Biochemist: The target is an Rrf2 family transcriptional regulator from Eubacteriales Family XIII. Incertae Sedis.

Target sequence: MKISTRGRYAIREMVDLAQHGDNNYTPLKEIAERQDISEKYLESITKVLVREGLLIGKRGKNGGYKLSRDPYAYTVWDVLSILEADDLAPVACLEPDSEKCPRADKCPTVSMWKEWGHLTEEYFSSITIGQLADLPQPFFEGAYI

Starting minibinder: NPELTEEELYIKQLRADAKVFFRLVQKMRRGGELSREEKEFMRNFLRKYGDELAAESPSHARFFARVRARLAQ

Co-folded model of the target and the binder:
Amino acid sequence: MKISTRGRYAIREMVDLAQHGDNNYTPLKEIAERQDISEKYLESITKVLVREGLLIGKRGKNGGYKLSRDPYAYTVWDVLSILEADDLAPVACLEPDSEKCPRADKCPTVSMWKEWGHLTEEYFSSITIGQLADLPQPFFEGAYI
Amino acid sequence: NPELTEEELYIKQLRADAKVFFRLVQKMRRGGELSREEKEFMRNFLRKYGDELAAESPSHARFFARVRARLAQ
């Protein structure tokens, strides 16, 4: 499993909105400047987040984006599973659309990879956008986003 | 208007309670021992907010089931 720049930036955008949005619409340019992310790249991420219902957009001069729910109502897994889709499988044979592995009965490692996948999902499901927004870093060991 | 609507008050209370709940989750993950009062707080949080949070988040649903099982031990 490899967490992409898209996944990392999606989390940073949602944390930024939790920290600075104050339940108001925030212009995309403002988020992009604070996070040091190109506005164009952030726009592509934001479109996915709006389509999947994690953000709400508003058009016009006073428009922008905001969280659709309380920051504590989003797990990190919710965000990553949308942005990373097929890349969250630990190995190719565990990908959602993969054909059944022809060596499944003989593979000594597949149960190990499944367990690692479950531990990873549990870890990211225990962390919310709200926690990331409210807690000082580096509260989470190894969580440098 | 300084007076909060019922919905605004509910959301404010949910956020305050969730801050505590998820801090306790991280304490548990690190092997920390929860007091009886801390465990009761977590059970009450799940009773009050658990179904709502799980409704639009399958990962919350699965995670809360594990927390409930752990708190029963």

Structural biologist: All the structures and effects here are computed predictions of the binding interface, not measurements.

Biochemist: The first mutant is Ala18Gly/Phe63Asn. In the binder, Ala18 rests on the target's Tyr72, and Phe63 on its Ser125 and Ser126. What happens?

Structural biologist: Predicted binding is improved, making this the current lead. Gly18 only grazes Tyr72, while Asn63 keeps both serine contacts. The binder's Arg66 gains a salt bridge to target Glu121, and its Lys19 loses one to Asp134. A polar amide may suit the serines better than a ring, but neither replacement can be credited separately.

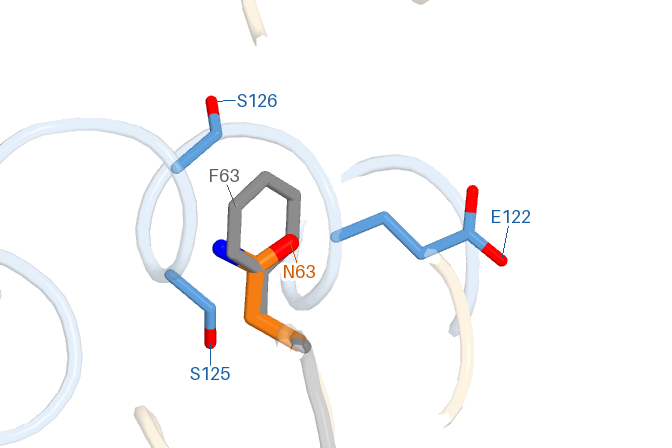
Phe63Asn near target Glu122, Ser125 and Ser126, with the old side chain gray, the new one orange and target residues blue. Each close-up shows one of several predicted models, with close polar atoms joined by dashes; the text goes by what most predictions agree on, which may be fewer bonds.

Biochemist: What about Phe22Asn/His60Met? Phe22 lies against the target's Tyr72, Thr128 and Gln131. His60 hydrogen-bonds to the Tyr72 backbone and touches Ala73 and Thr75.

Structural biologist: Predicted affinity decreases sharply, and no reliable binding arrangement emerges. Asparagine lacks the ring's broad surface, and methionine cannot reproduce histidine's hydrogen bond, so either could be responsible.

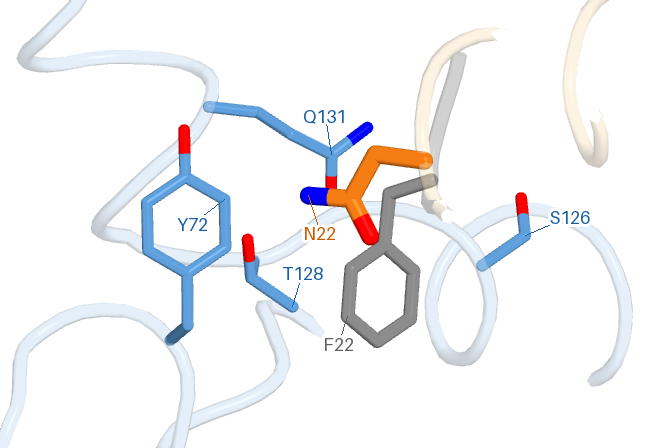
Phe22Asn, overlaid on the earlier design's pose, with target Tyr72, Thr128 and Gln131.

Biochemist: In Arg29Tyr/Leu53Met, the original arginine leans on target Tyr123 and the leucine on Ala73.

Structural biologist: That pair is predicted to be very damaging. The binder cannot be placed with confidence, so it is unclear whether the rigid ring or the more flexible methionine is the problem.

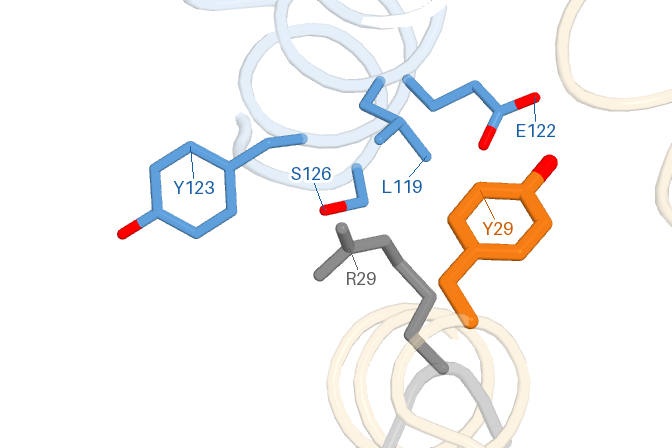
Arg29Tyr beside target Glu122, Tyr123 and Ser126.

Biochemist: And Ser59Ala/Asn63Arg? Ser59 hydrogen-bonds to the target's Thr75 and Ser125 and touches Trp77, while Asn63 sits against Ser125 and Ser126.

Structural biologist: This is expected to be a much weaker binder, with no dependable docking. Arginine may be too bulky beside the serines, or alanine may fit poorly in its polar surroundings. The pair cannot separate those explanations.

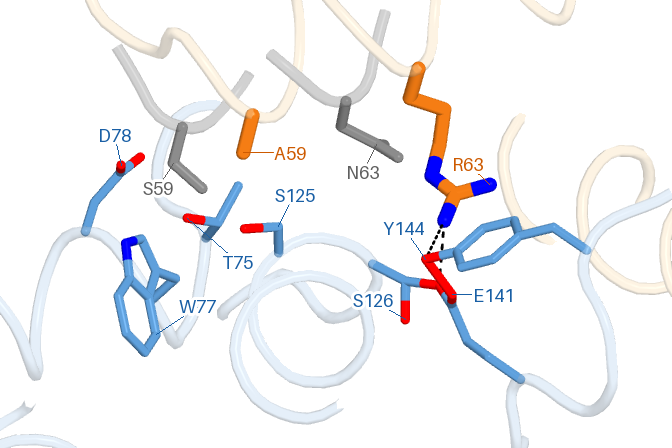
Ser59Ala/Asn63Arg with target Thr75, Trp77, Asp78, Ser125 and Ser126.

Biochemist: How does Arg29Lys fare, at the contact with target Tyr123?

Structural biologist: Predicted binding is reduced. Lys29 leaves Tyr123, forms a salt bridge with target Glu122 and touches Ser126. Elsewhere, the binder's Arg66 also pairs with Glu122 and its Lys19 reaches Leu135, but its Ser59 loses the hydrogen bond to Ser125. The new salt bridges apparently do not compensate. Arginine's flat guanidinium group may suit the tyrosine better.

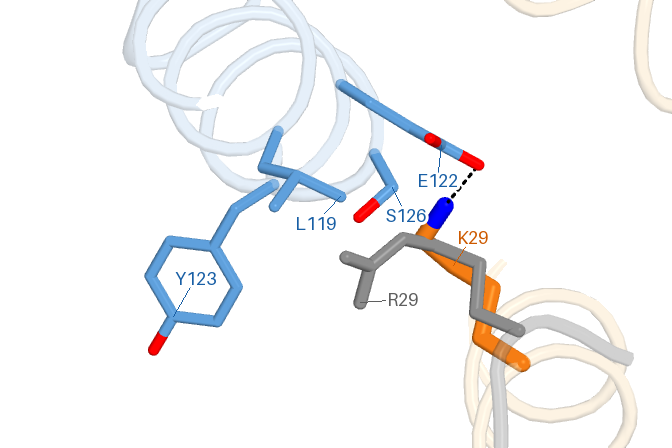
Arg29Lys among target Glu122, Tyr123 and Ser126.

Biochemist: Next is Arg15Lys. This arginine lies on the target's Tyr72 and forms a salt bridge with Asp134.

Structural biologist: The replacement is predicted to be harmful, and the binder's placement becomes uncertain. Lysine keeps the charge, so arginine's reach or broader hydrogen-bonding tip probably matters too.

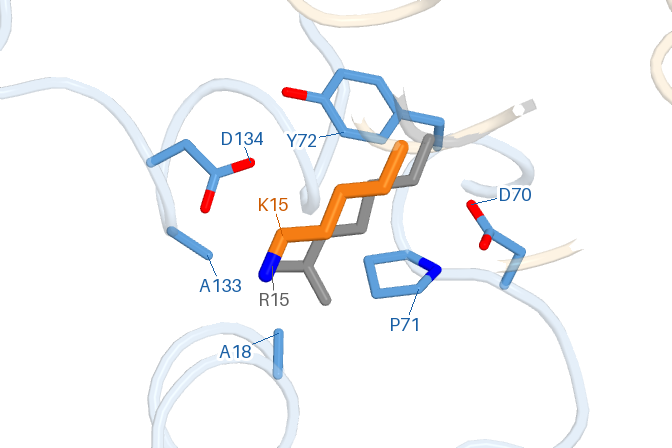
Arg15Lys near target Asp70, Tyr72 and Asp134.

Biochemist: What does Phe22Asn do alone, where the ring meets target Tyr72, Thr128 and Gln131?

Structural biologist: Predicted affinity decreases steeply, with no convincing complex. This patch seems to need more cover than a small amide provides. The replacement is enough to account for the earlier double mutant's result, which leaves His60Met unresolved.

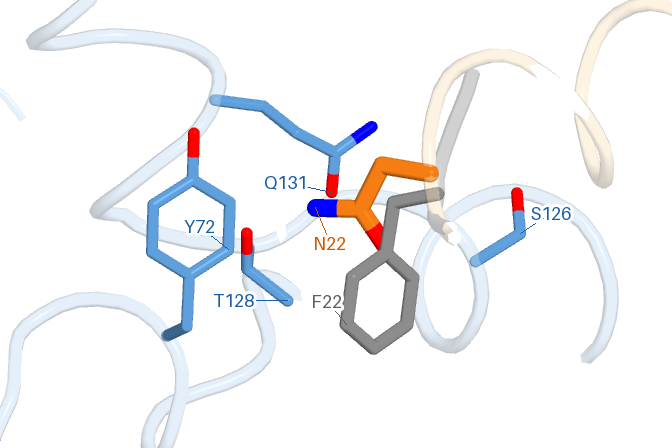
Phe22Asn alone, superimposed on the earlier pose, with target Tyr72, Thr128 and Gln131.

Biochemist: Ser57Lys changes a binder loop residue that hydrogen-bonds to target Asp78. What is the prediction?

Structural biologist: Predicted binding is greatly reduced, and the arrangement is unresolved. Although lysine complements aspartate in charge, it may be too long for a place where serine's hydroxyl already reaches its partner.

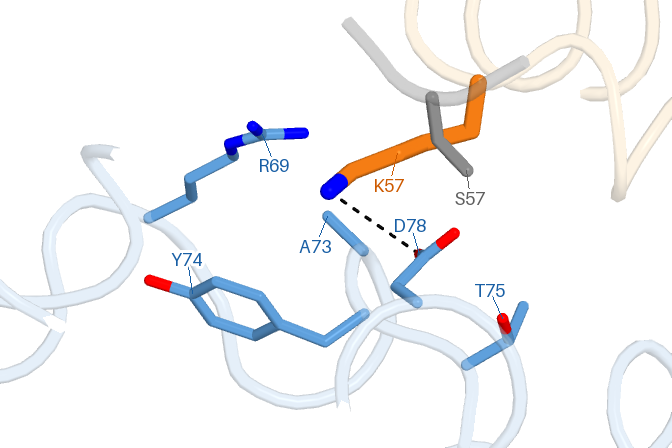
Ser57Lys beside target Arg69, Thr75 and Asp78.

Biochemist: Consider Ser59His/His60Lys. The serine hydrogen-bonds to target Thr75 and Ser125, and the histidine to the Tyr72 backbone.

Structural biologist: Together they are predicted to be highly damaging, leaving no trustworthy model of the complex. A ring at 59 could crowd the target around Thr75 and Trp77, while lysine at 60 could miss the backbone bond. Either might dominate.

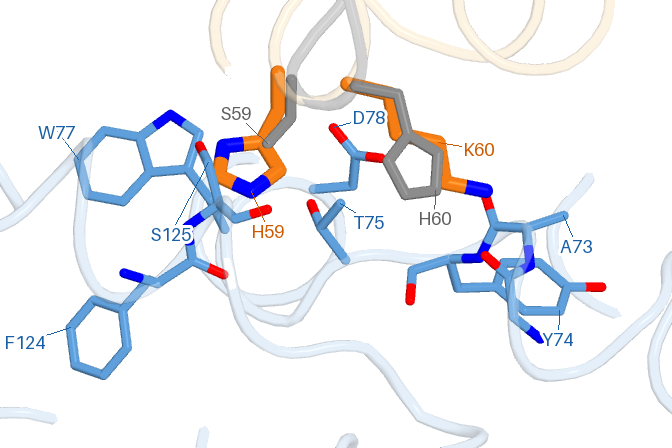
Ser59His/His60Lys, placed on the earlier pose, with target Tyr72, Thr75, Trp77 and Ser125.

Biochemist: And Arg29Ile, again at the contact with target Tyr123?

Structural biologist: It is expected to be a weaker binder, and its position on the target is uncertain. A short, branched hydrocarbon probably cannot reach the tyrosine as arginine does.

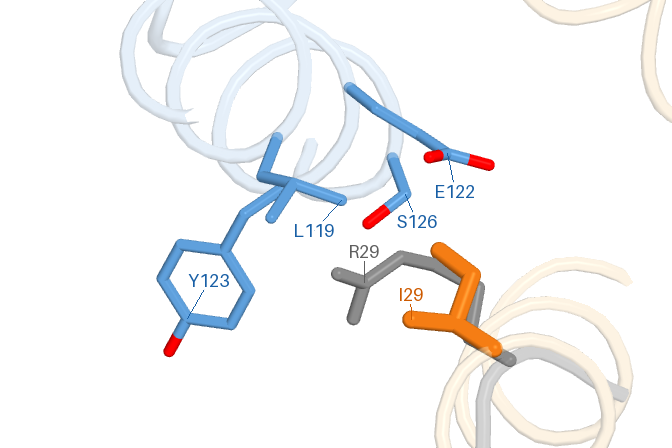
Arg29Ile near target Glu122, Tyr123 and Ser126.

Biochemist: What about Arg15Val, where arginine contacts the target's Tyr72 and Asp134?

Structural biologist: Predicted affinity decreases substantially, without a credible binding arrangement. Valine removes both length and charge, which may explain why it fares worse than lysine.

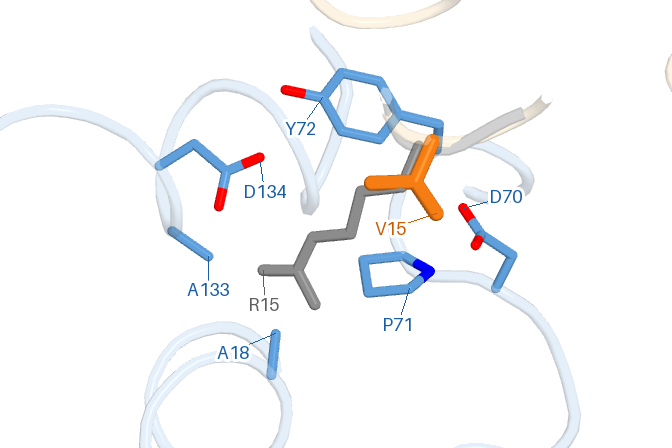
Arg15Val, overlaid on the earlier pose, with target Asp70, Tyr72 and Asp134.

Biochemist: Leu14Met alters a residue in the binder's first helix that touches target Asp70. How does it do?

Structural biologist: It is predicted to be advantageous and joins Gly18 and Asn63 in the current lead. Met14 keeps the Asp70 contact and also reaches target Tyr72, plausibly because its unbranched chain extends farther. The binder's Leu53 now touches Tyr72 too, and its Arg15 switches salt-bridge partners from Asp134 to Asp70.

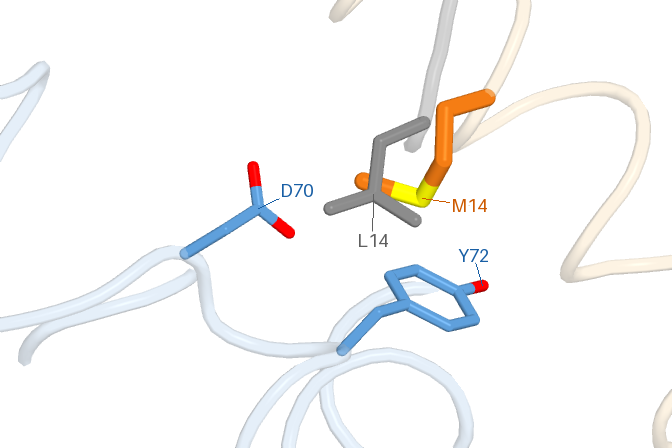
Leu14Met with target Asp70 and Tyr72.

Biochemist: On that background comes Arg15Glu. The arginine lies against target Asp70 and Tyr72, pairing with the aspartate.

Structural biologist: Charge reversal is predicted to be severely harmful, and no clear docking emerges. Glutamate cannot form that salt bridge and would probably be repelled by the nearby target acids.

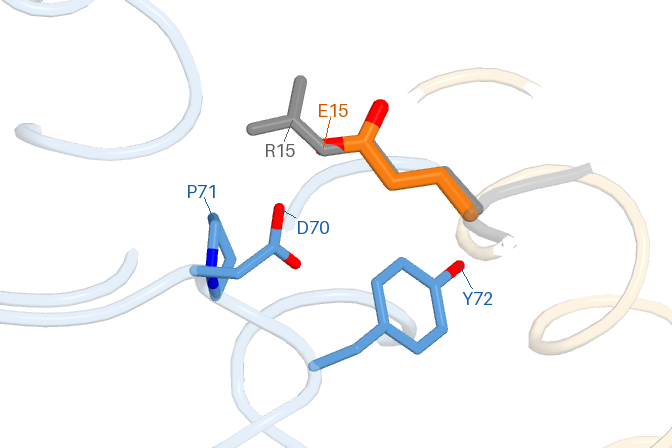
Arg15Glu, superimposed on the earlier pose, with target Asp70, Pro71 and Tyr72.

Biochemist: What happens with Phe21Glu? Phe21 makes no consistent contact with the target.

Structural biologist: Predicted binding is strongly reduced, and the binder has no well-defined placement. Interface contacts do not explain this. The ring may support the binder's own helical packing, which a charged residue could disturb.

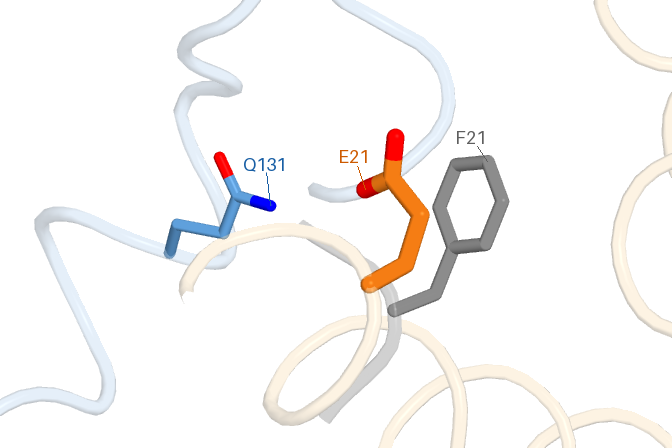
Phe21Glu with target Gln131.

Biochemist: In Leu53Val/Arg62Ile, the leucine touches target Tyr72 and Ala73, and the arginine forms a salt bridge with Glu121.

Structural biologist: Predicted affinity decreases. Val53 retains only Ala73, and Ile62 has no lasting target contact. The binder's Met14 loses Tyr72, its Gln26 loses a hydrogen bond to Ser126, and its Arg15 trades the Asp70 salt bridge for other contacts nearby. Reduced packing and lost charge pairing could both contribute.

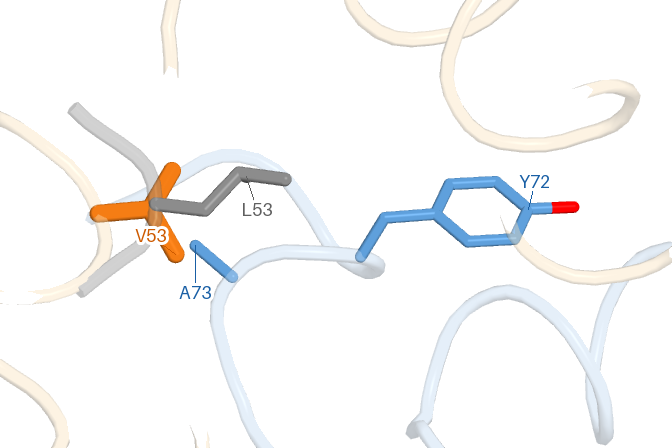
Leu53Val beside target Tyr72 and Ala73.

Biochemist: How does Arg15Val behave with Met14 present, now that the arginine pairs with target Asp70 and lies on Tyr72?

Structural biologist: Again it is expected to be a far weaker binder, with no reliable arrangement. The neighboring methionine apparently cannot make up for losing the long, positive side chain.

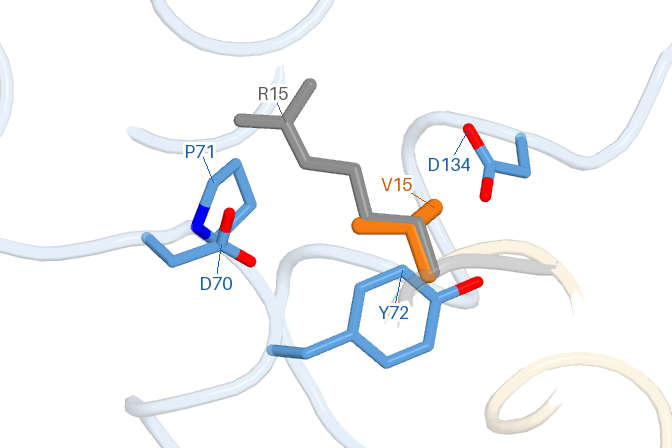
Arg15Val, placed on the earlier pose, with target Asp70, Tyr72 and Asp134.

Biochemist: And Ile11Gln/Arg29Gln? Ile11 just brushes target Asp70, while Arg29 rests on Tyr123.

Structural biologist: The combination is predicted to be damaging. Gln11 still only skims Asp70. Gln29 gives up Tyr123 and hydrogen-bonds to target Ser126 and the Glu122 backbone. The binder's Ser59 gains a backbone bond to Asp78, but its Met14 loses Tyr72. Lost tyrosine packing would fit the lysine result at 29, although Gln11 may contribute.

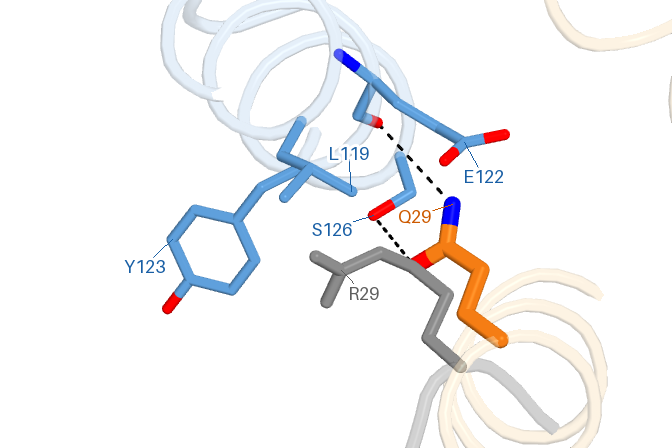
Arg29Gln among target Glu122, Tyr123 and Ser126.

Biochemist: What about Ser59Gly? The serine hydrogen-bonds to target Thr75 and Ser125 and touches Trp77.

Structural biologist: Predicted affinity increases greatly, and this becomes the current lead. Gly59 gives up those contacts and hydrogen-bonds through its backbone to target Asp78. The binder's Ile11 settles onto Asp70 and its Lys19 onto Tyr72, while its Leu53 leaves Tyr72. Removing the side chain may let the start of the third helix sit closer. The serine hydroxyl is thus dispensable, so crowding or the accompanying replacements may explain the alanine and histidine results.

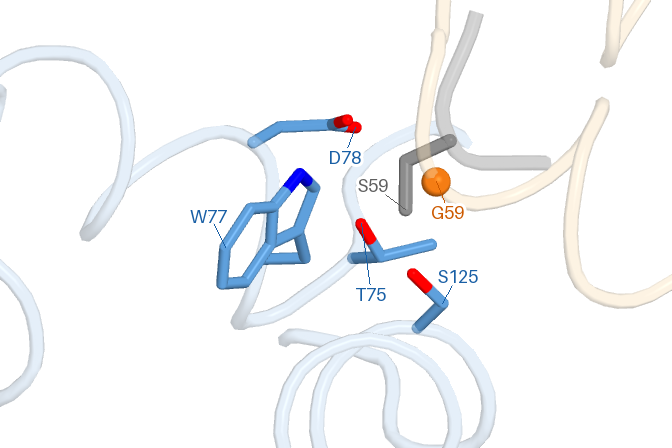
Ser59Gly with target Thr75, Trp77, Asp78 and Ser125.

Biochemist: Which design is best overall?

Structural biologist: Leu14Met/Ala18Gly/Ser59Gly/Phe63Asn, which has a confidently modelled interface and is expected to be a much stronger binder than the starting design.

Final sequence: NPELTEEELYIKQMRADGKVFFRLVQKMRRGGELSREEKEFMRNFLRKYGDELAAESPGHARNFARVRARLAQ

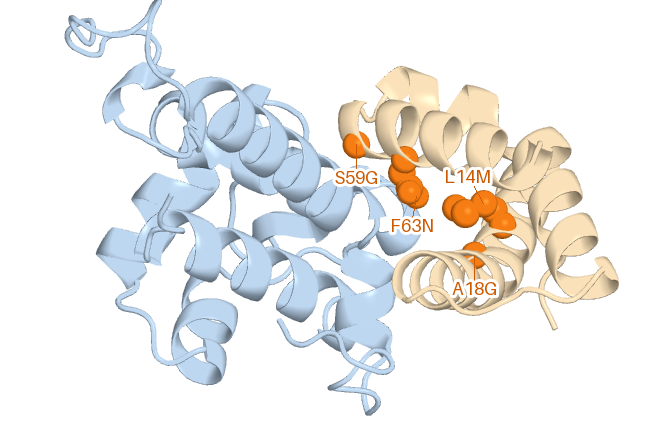
The final complex, with the target pale blue, the binder pale orange and side chains that differ from the start as orange spheres.

Biochemist: So what does this target want from a binder?

Structural biologist: The predictions favor covering the target's Tyr72 and pairing with the acids around it. In the binder's first helix, that means flexible methionine at 14, arginine at 15 beside Asp70, and a broad aromatic ring at 22. Arginine at 29 is preferred against target Tyr123.

At the target's Asp78, they favor small binder residues: serine at 57 and glycine at 59. The binder's Leu53, His60, Arg62 and Asn63 contact target Ala73, the Tyr72 backbone, Glu121 and the Ser125 and Ser126 patch, respectively. Those positions change only in paired replacements, as does Gly18, so their individual importance is less certain.

The predictions argue against lysine, valine or an acid at 15, a small polar residue at 22, and a long side chain at 57. They also disfavor glutamate at 21, despite that position's lack of steady target contact, and trading the tyrosine packing at 29 for polar bonds.